# Designing a nanobody against a MIP18 family-like protein

The target is a MIP18 family-like domain-containing protein from Myxococcota.

Target sequence: MSDQPLPLKELDEVLEDLVTLLKNPDVGAELTARGVNVSLAIVGAEGLAAYVHGDKERAADDLLTVGEEIKSRLAQSGSEEKPS

Starting nanobody, numbered sequentially along the chain: QVQLVETGGGLVQPGGSLRLSCAASGFIFSYYAMGWARQVPGKGLEWVSYINLLNATRYQDSVKGRFTISRDNAKSTVYLQMNSLKPEDTAVYYCATEIVDEDTGRYEYSWGQGTQVTVSS

Predicted complex (target, then binder):
């Protein structure tokens, strides 16, 4: 029984680390090169962090906005709009 | 180094309008949600408005319908259009964003120096 459980960060710390990662310019450039909308990713991660922190109004605003934007881009998937 | 500089405050009559601006530097502006807060004399700091990266906006109930937040990512600037101003809107207005604290790894608010808005006859 020598293997102690690894310490795990609290969920809000993990989500804040994700936000920081997404705001790294090198990560943002790589995501953009893969066709990922960096702003959608950041707002989504921030909305989840807000939810975990108990700021449900901000969480709702952020997450609904992301969902609406994704749905809008899916409706345009057969058109000339290529980036998210 | 993060800098936020507010401008546009002043003295205005009740019912008047002002437009506040906040010039930002030292971070990738388009990656940050921006907000306005105010310090009313004799009270603590209270939030006023917030805009995220996708332009979703929130407002304190007391300013909803009178104030409009907006952003211009090309100019790294956030705005607060204040209409139908009331004496109770008198405050120092601060631009704000959340910046990671290098020592703790946690996000904390970063504020500008503030701009005074005075609504008086």
């Amino acid at each position: 029984m020598s293997d102690q459980p690894l310490p795990l960060k609290e969920l809000d710390e993990v989500l804040e680390d994700l936000v920081t990662l997404l705001k790294n310019p090198d990560v943002g450039a790589e995501l953009t090169a893969r066709g990922v909308n960096v702003s959608l990713a950041i707002v989504g991660a921030e909305g989840l962090a807000a939810y975990v922190h108990g700021d449900k109004e901000r969480a709702a605003d952020d997450l609904l906005t992301v969902g609406e934007e994704i749905k809008s881009r899916l409706a345009q998937s057969g058109s000339e709009e290529k980036p998210s | 180094q993060v800098q936020l500089v507010e401008t546009g405050g002043g003295l205005v009559q009740p019912g008047g309008s002002l437009r506040l601006s906040c010039a930002a530097s030292g971070f990738i502006f388009s990656y940050y949600a921006m907000g306005w807060a105010r310090q009313v004399p004799g009270k603590g700091l209270e939030w006023v408005s917030y805009i995220n990266l996708l332009n979703a906006t929130r407002y304190q109930d007391s300013v909803k319908g009178r104030f409009t937040i907006s952003r211009d990512n090309a100019k790294s600037t956030v705005y607060l259009q204040m209409n139908s101003l009331k004496p109770e809107d008198t405050a120092v207005y601060y631009c704000a964003t959340e910046i990671v604290d290098e020592d703790t790894g946690r996000y904390e608010y970063s504020w500008g120096q503030g701009t005074q808005v005075t609504v008086s006859s």

All structures and binding effects here are computed, and however plausible they look, none has been measured.

## Aromatic and polar contacts across the CDRs

The first mutant changes binder Y to F at position 31 and N to L at position 52. It ranks far lower than the starting design. Originally, Y31 rests against target K23, V38 and I42, and N52 hydrogen-bonds to target D62. Leucine's side chain cannot make that bond, a possible cause, but the mutant has no reliable docking pose to check.

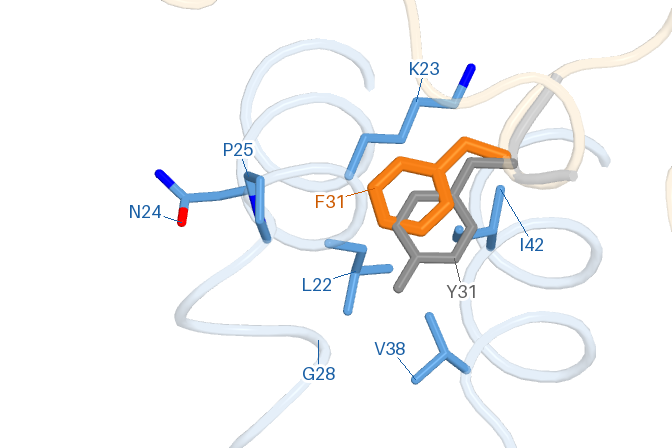
Y to F at position 31, overlaid on the earlier pose near target K23, V38 and I42, with the old side chain gray, the new one orange and target residues blue. In every panel, a dashed line is a polar contact in that particular model; a bond that most other predictions lack is treated as absent in the text.

Next come Y to F at position 50, G to R at 105 and R to N at 106. Predicted affinity falls sharply. Binder Y50 hydrogen-bonds to target R58 and D62, G105 grazes target E16, and R106 forms salt bridges with target D12, E13 and E16. Removing the hydroxyl and shifting the charge could both matter, but the new complex is too uncertain to tell.

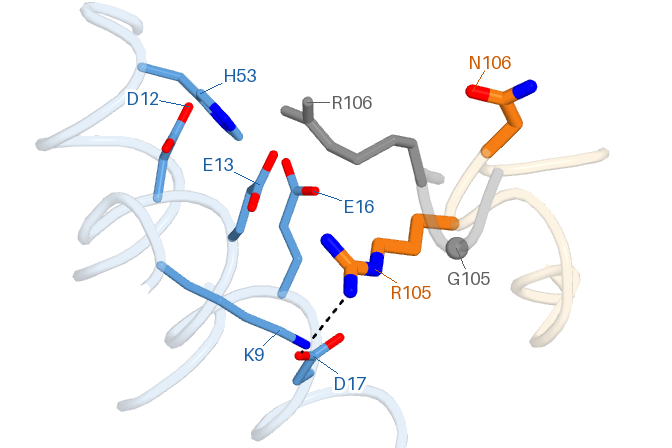
R to N at position 106 and G to R at 105, near target D12, E13 and E16.

With N to Y at position 52 and Y to L at 107, the nanobody is expected to be a much weaker binder. The mutations replace the small partner of target D62 and a tyrosine that lies on target E16 and V19 while hydrogen-bonding to T20. No dependable pose emerges, and the blame cannot be divided.

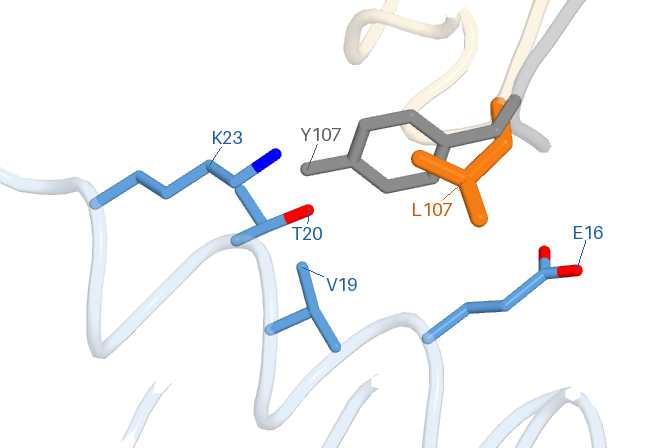
Y to L at position 107, overlaid on the earlier pose beside target E16, V19 and T20.

Changing Y to R at position 50 and Y to M at 109 gives a mutant that ranks higher. Binder R50 replaces tyrosine's hydrogen bonds with a salt bridge to target D62, which may outweigh its closeness to the positive target R58. Position 109 has no stable contact before or after, and binder R106 trades target D12 for D17. Both mutations carry forward in the best design so far.

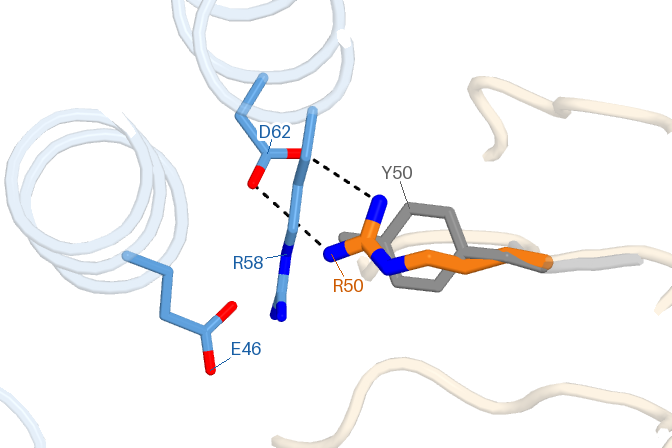
Y to R at position 50, among target E46, R58 and D62.

## The edges of CDR2 and CDR3

The next mutant carries A to S at position 56 and E to Q at 102. Predicted binding is greatly reduced. Binder A56 sits against target T65, while E102 has no lasting contact. The mutant cannot be placed with confidence, and the old contacts do not explain why such mild changes cost so much.

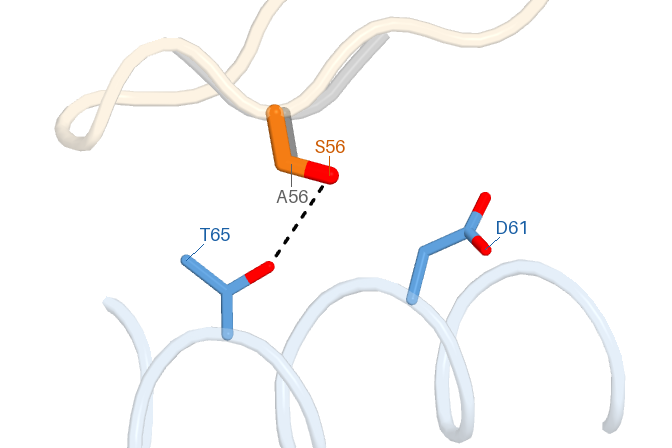
A to S at position 56, near target D61 and T65.

Pairing E to Q at position 102 with G to Y at 105 lowers predicted affinity. Binder Q102 now hydrogen-bonds to target N24 and the backbone of T20, and Y105 lies against target D17 and T20, where glycine offered almost nothing. However, binder Y31 loses its backbone hydrogen bond to target K23, and R106 loses its salt bridge to target E16. The gains may not cover those losses.

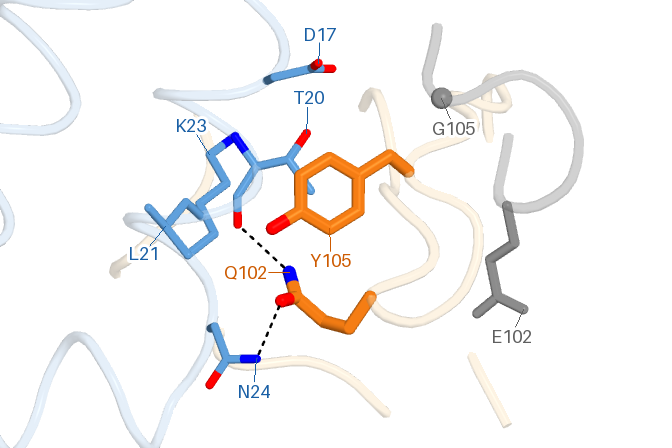
G to Y at position 105 and E to Q at 102, near target D17, T20 and N24.

## Around target E46, R58 and D62

Now A to R at position 33 and R to E at 50 join E to Q at 102. Predicted affinity rises. Where alanine made no steady contact, binder R33 forms salt bridges with target E46 and D62, though it lies close to target R58. Binder E50 pairs with that arginine, which binder E98 releases, and Q102 again bonds to target T20 and N24.

A plausible reading is that this patch of mixed charge suits a binder offering both signs, although no mutation is tested alone. All three enter the best design so far.

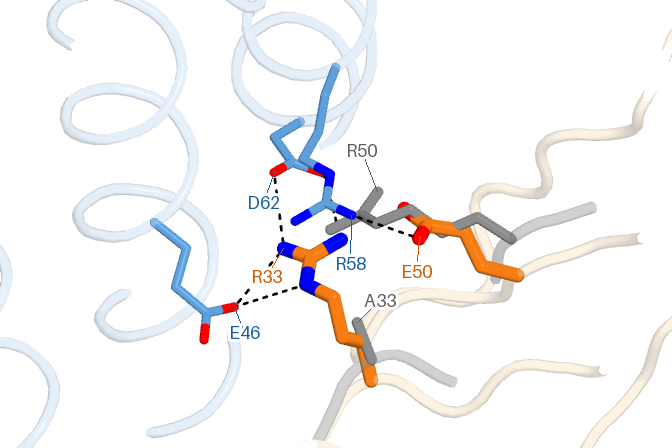
R to E at position 50 and A to R at 33, facing target E46, R58 and D62.

A mutant with Y to F at position 32 and R to I at 33 ranks far lower. Binder Y32 leans on target K23, and isoleucine cannot reproduce the salt bridges of R33. The missing charge is a reasonable suspect, but there is no trustworthy pose to confirm it.

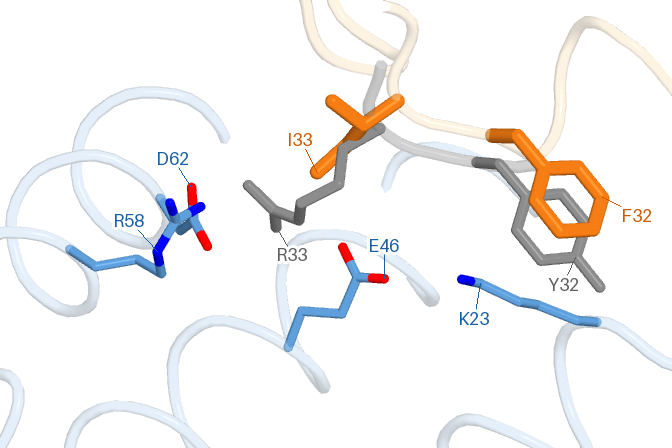
R to I at position 33 and Y to F at 32, with target K23, E46, R58 and D62.

## CDR1 and the surface near target S39

The following mutant combines I to T at position 28, L to P at 53 and R to E at 106. Predicted binding is improved. Binder T28 only brushes target P25, on which isoleucine packed, and P53 keeps leucine's contact with target V43 but not with S39 or I42. Position 106 has no steady partner by this stage, with either charge.

These thinner contacts do not explain the gain, though proline might help by stiffening CDR2. This mutant becomes the best design so far.

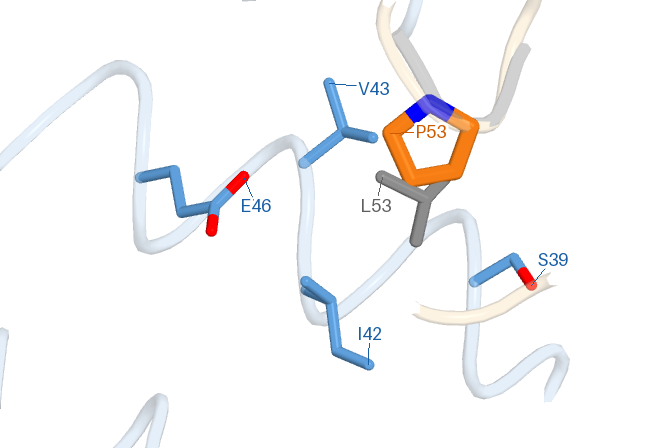
L to P at position 53, beside target S39, I42 and V43.

After S to N at position 30, Y to E at 31 and R to K at 58, predicted affinity is much lower. Binder N30 loses the backbone hydrogen bond that S30 makes with target S39. E31 bonds to that serine instead, but gives up tyrosine's packing on target K23 and G28 and puts a charge beside the nonpolar V38 and I42, probably a poor trade. Binder K58 keeps the salt bridge to target D61 with less packing, and N52 loses its bond to target D62.

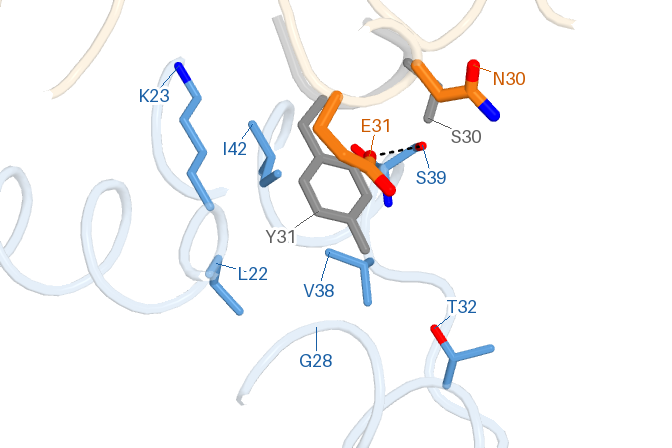
Y to E at position 31 and S to N at 30, near target K23, V38, S39 and I42.

Y to S at position 32, together with T to R at 57, is expected to make a far weaker binder. Serine appears too short to reach target K23 as the ring did, and binder R57 loses threonine's faint touch on target D61. Binder S30, Y31 and V100 also shed contacts, suggesting that Y32 may help seat its neighbours.

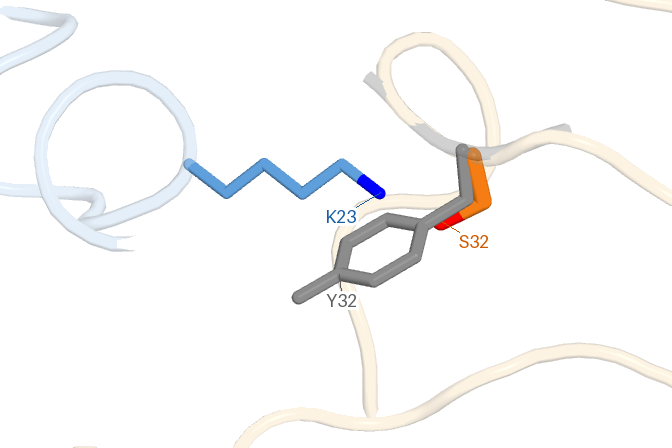
Y to S at position 32, next to target K23.

## Along target T65 and T20

Another mutant brings A to S at position 56, T to A at 57 and G to Y at 105. Predicted binding is essentially unchanged. Binder S56 adds hydrogen bonds to target D61 and T65, A57 skims D61 as threonine did, and Y105 gains packing on target T20. Binder R58 loses its salt bridge to target D61, perhaps cancelling the gains. The mutations are not kept.

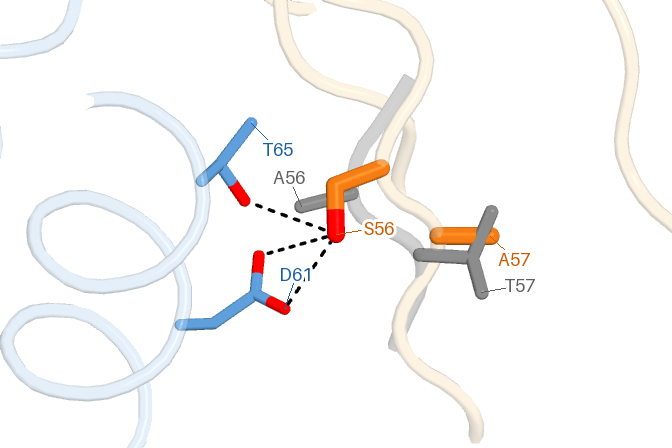
A to S at position 56 and T to A at 57, near target D61 and T65.

Combining G to Y at position 105 with Y to G at 107 leaves the ranking about level. The binder loses the hydrogen bond from Y107 to target T20, while the new ring settles on target D17 and T20. One tyrosine may stand in for the other, or neither may matter much. The best design so far stays.

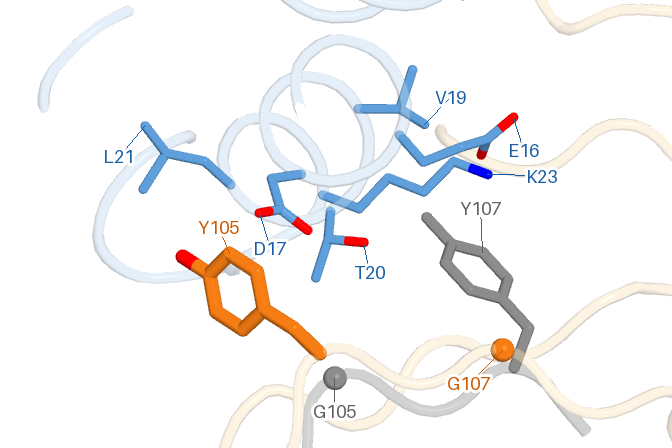
G to Y at position 105 and Y to G at 107, along target D17, V19 and T20.

With R to L at position 33, L to I at 54 and T to R at 57, predicted affinity drops steeply. Binder L33 forfeits the salt bridges to target E46 and D62. I54 retains leucine's contacts with target L40, V43, T65 and V66 and adds S39, while R57 again finds no partner. The lost salt bridges are the most visible explanation, although R57 also appears in an earlier low-ranking mutant.

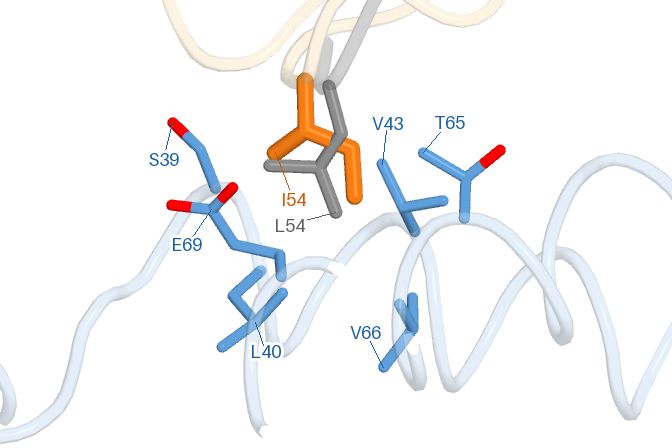
L to I at position 54, against target L40, V43, T65 and V66.

A to S at position 56 returns, this time with D to E at 103. Predicted affinity hardly moves, and neither mutation is adopted. Binder S56 keeps alanine's packing on target T65 and adds a hydrogen bond, while position 103 stays out of contact. A bond at the rim may gain little over bonding to water.

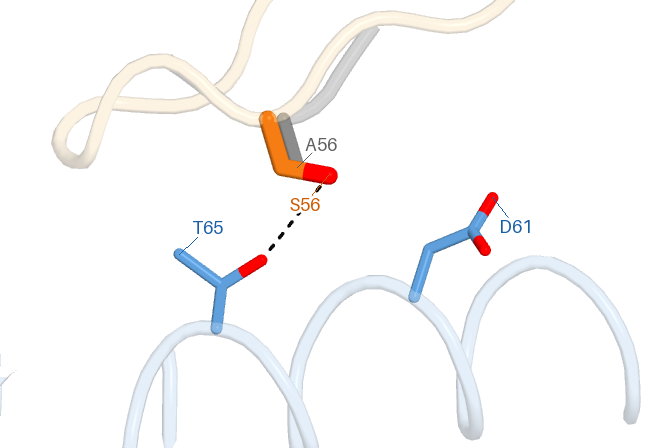
A to S at position 56, beside target D61 and T65.

Changing N to L at position 52 and V to Y at 100 produces a mutant that ranks far lower. Binder L52 loses asparagine's bond to target D62 and scarcely meets V43. Y100 contacts target E16 in place of valine's T20 and K23. Binder L54 also slips off target V66, and Q102 loses its bond to target N24, so both loops seem disturbed.

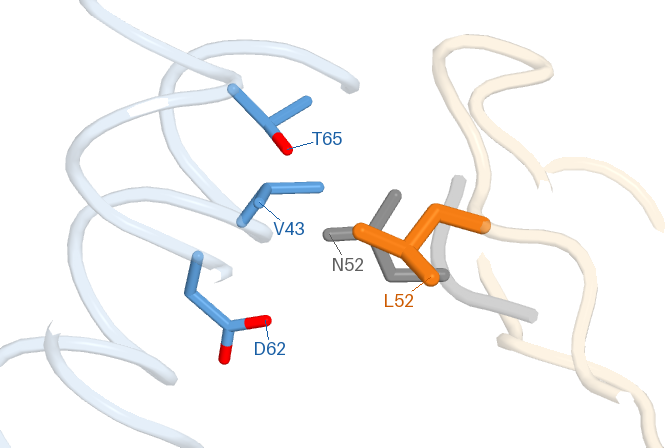
N to L at position 52, near target V43, D62 and T65.

## What this target wants

The best design overall is the mutant that introduced P53. It carries T28, R33, E50, P53, Q102, E106 and M109, ranks far higher than the start, and has a confidently predicted interface.

Final sequence: QVQLVETGGGLVQPGGSLRLSCAASGFTFSYYRMGWARQVPGKGLEWVSEINPLNATRYQDSVKGRFTISRDNAKSTVYLQMNSLKPEDTAVYYCATEIVDQDTGEYEMSWGQGTQVTVSS

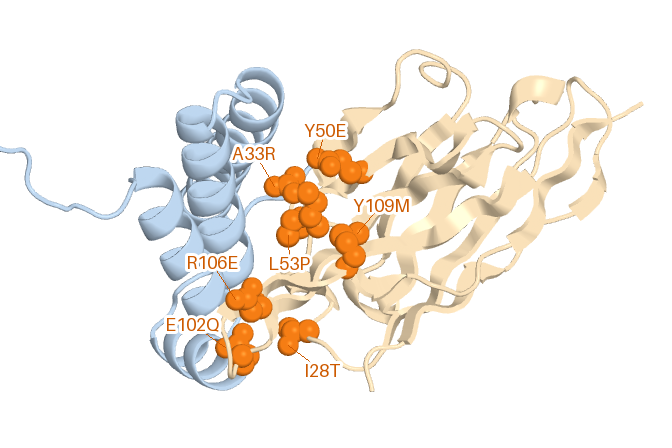
The final complex, with the target pale blue, the binder pale orange and side chains that differ from the start as orange spheres.

The predictions favor matched charges: binder R33 for target E46 and D62, binder E50 for target R58, and binder R58 for target D61. They also favor a small polar side chain, N52, bonding to target D62.

Packing comes from binder tyrosines 31 and 32 around target K23 and from compact nonpolar residues: P53 and L54 around target V43, and V100 on target T20 and K23. Binder S30 and Q102 add hydrogen bonds to target S39 and N24. Positions 56, 103, 105 and 107 look more tolerant in the final design.

The predictions argue against nonpolar replacements at binder position 33, bulky ones at 52, giving up either tyrosine at 31 or 32, and arginine at 57, though each was tried only alongside other mutations. Extra contacts alone do not reliably raise predicted affinity, especially when existing ones are lost.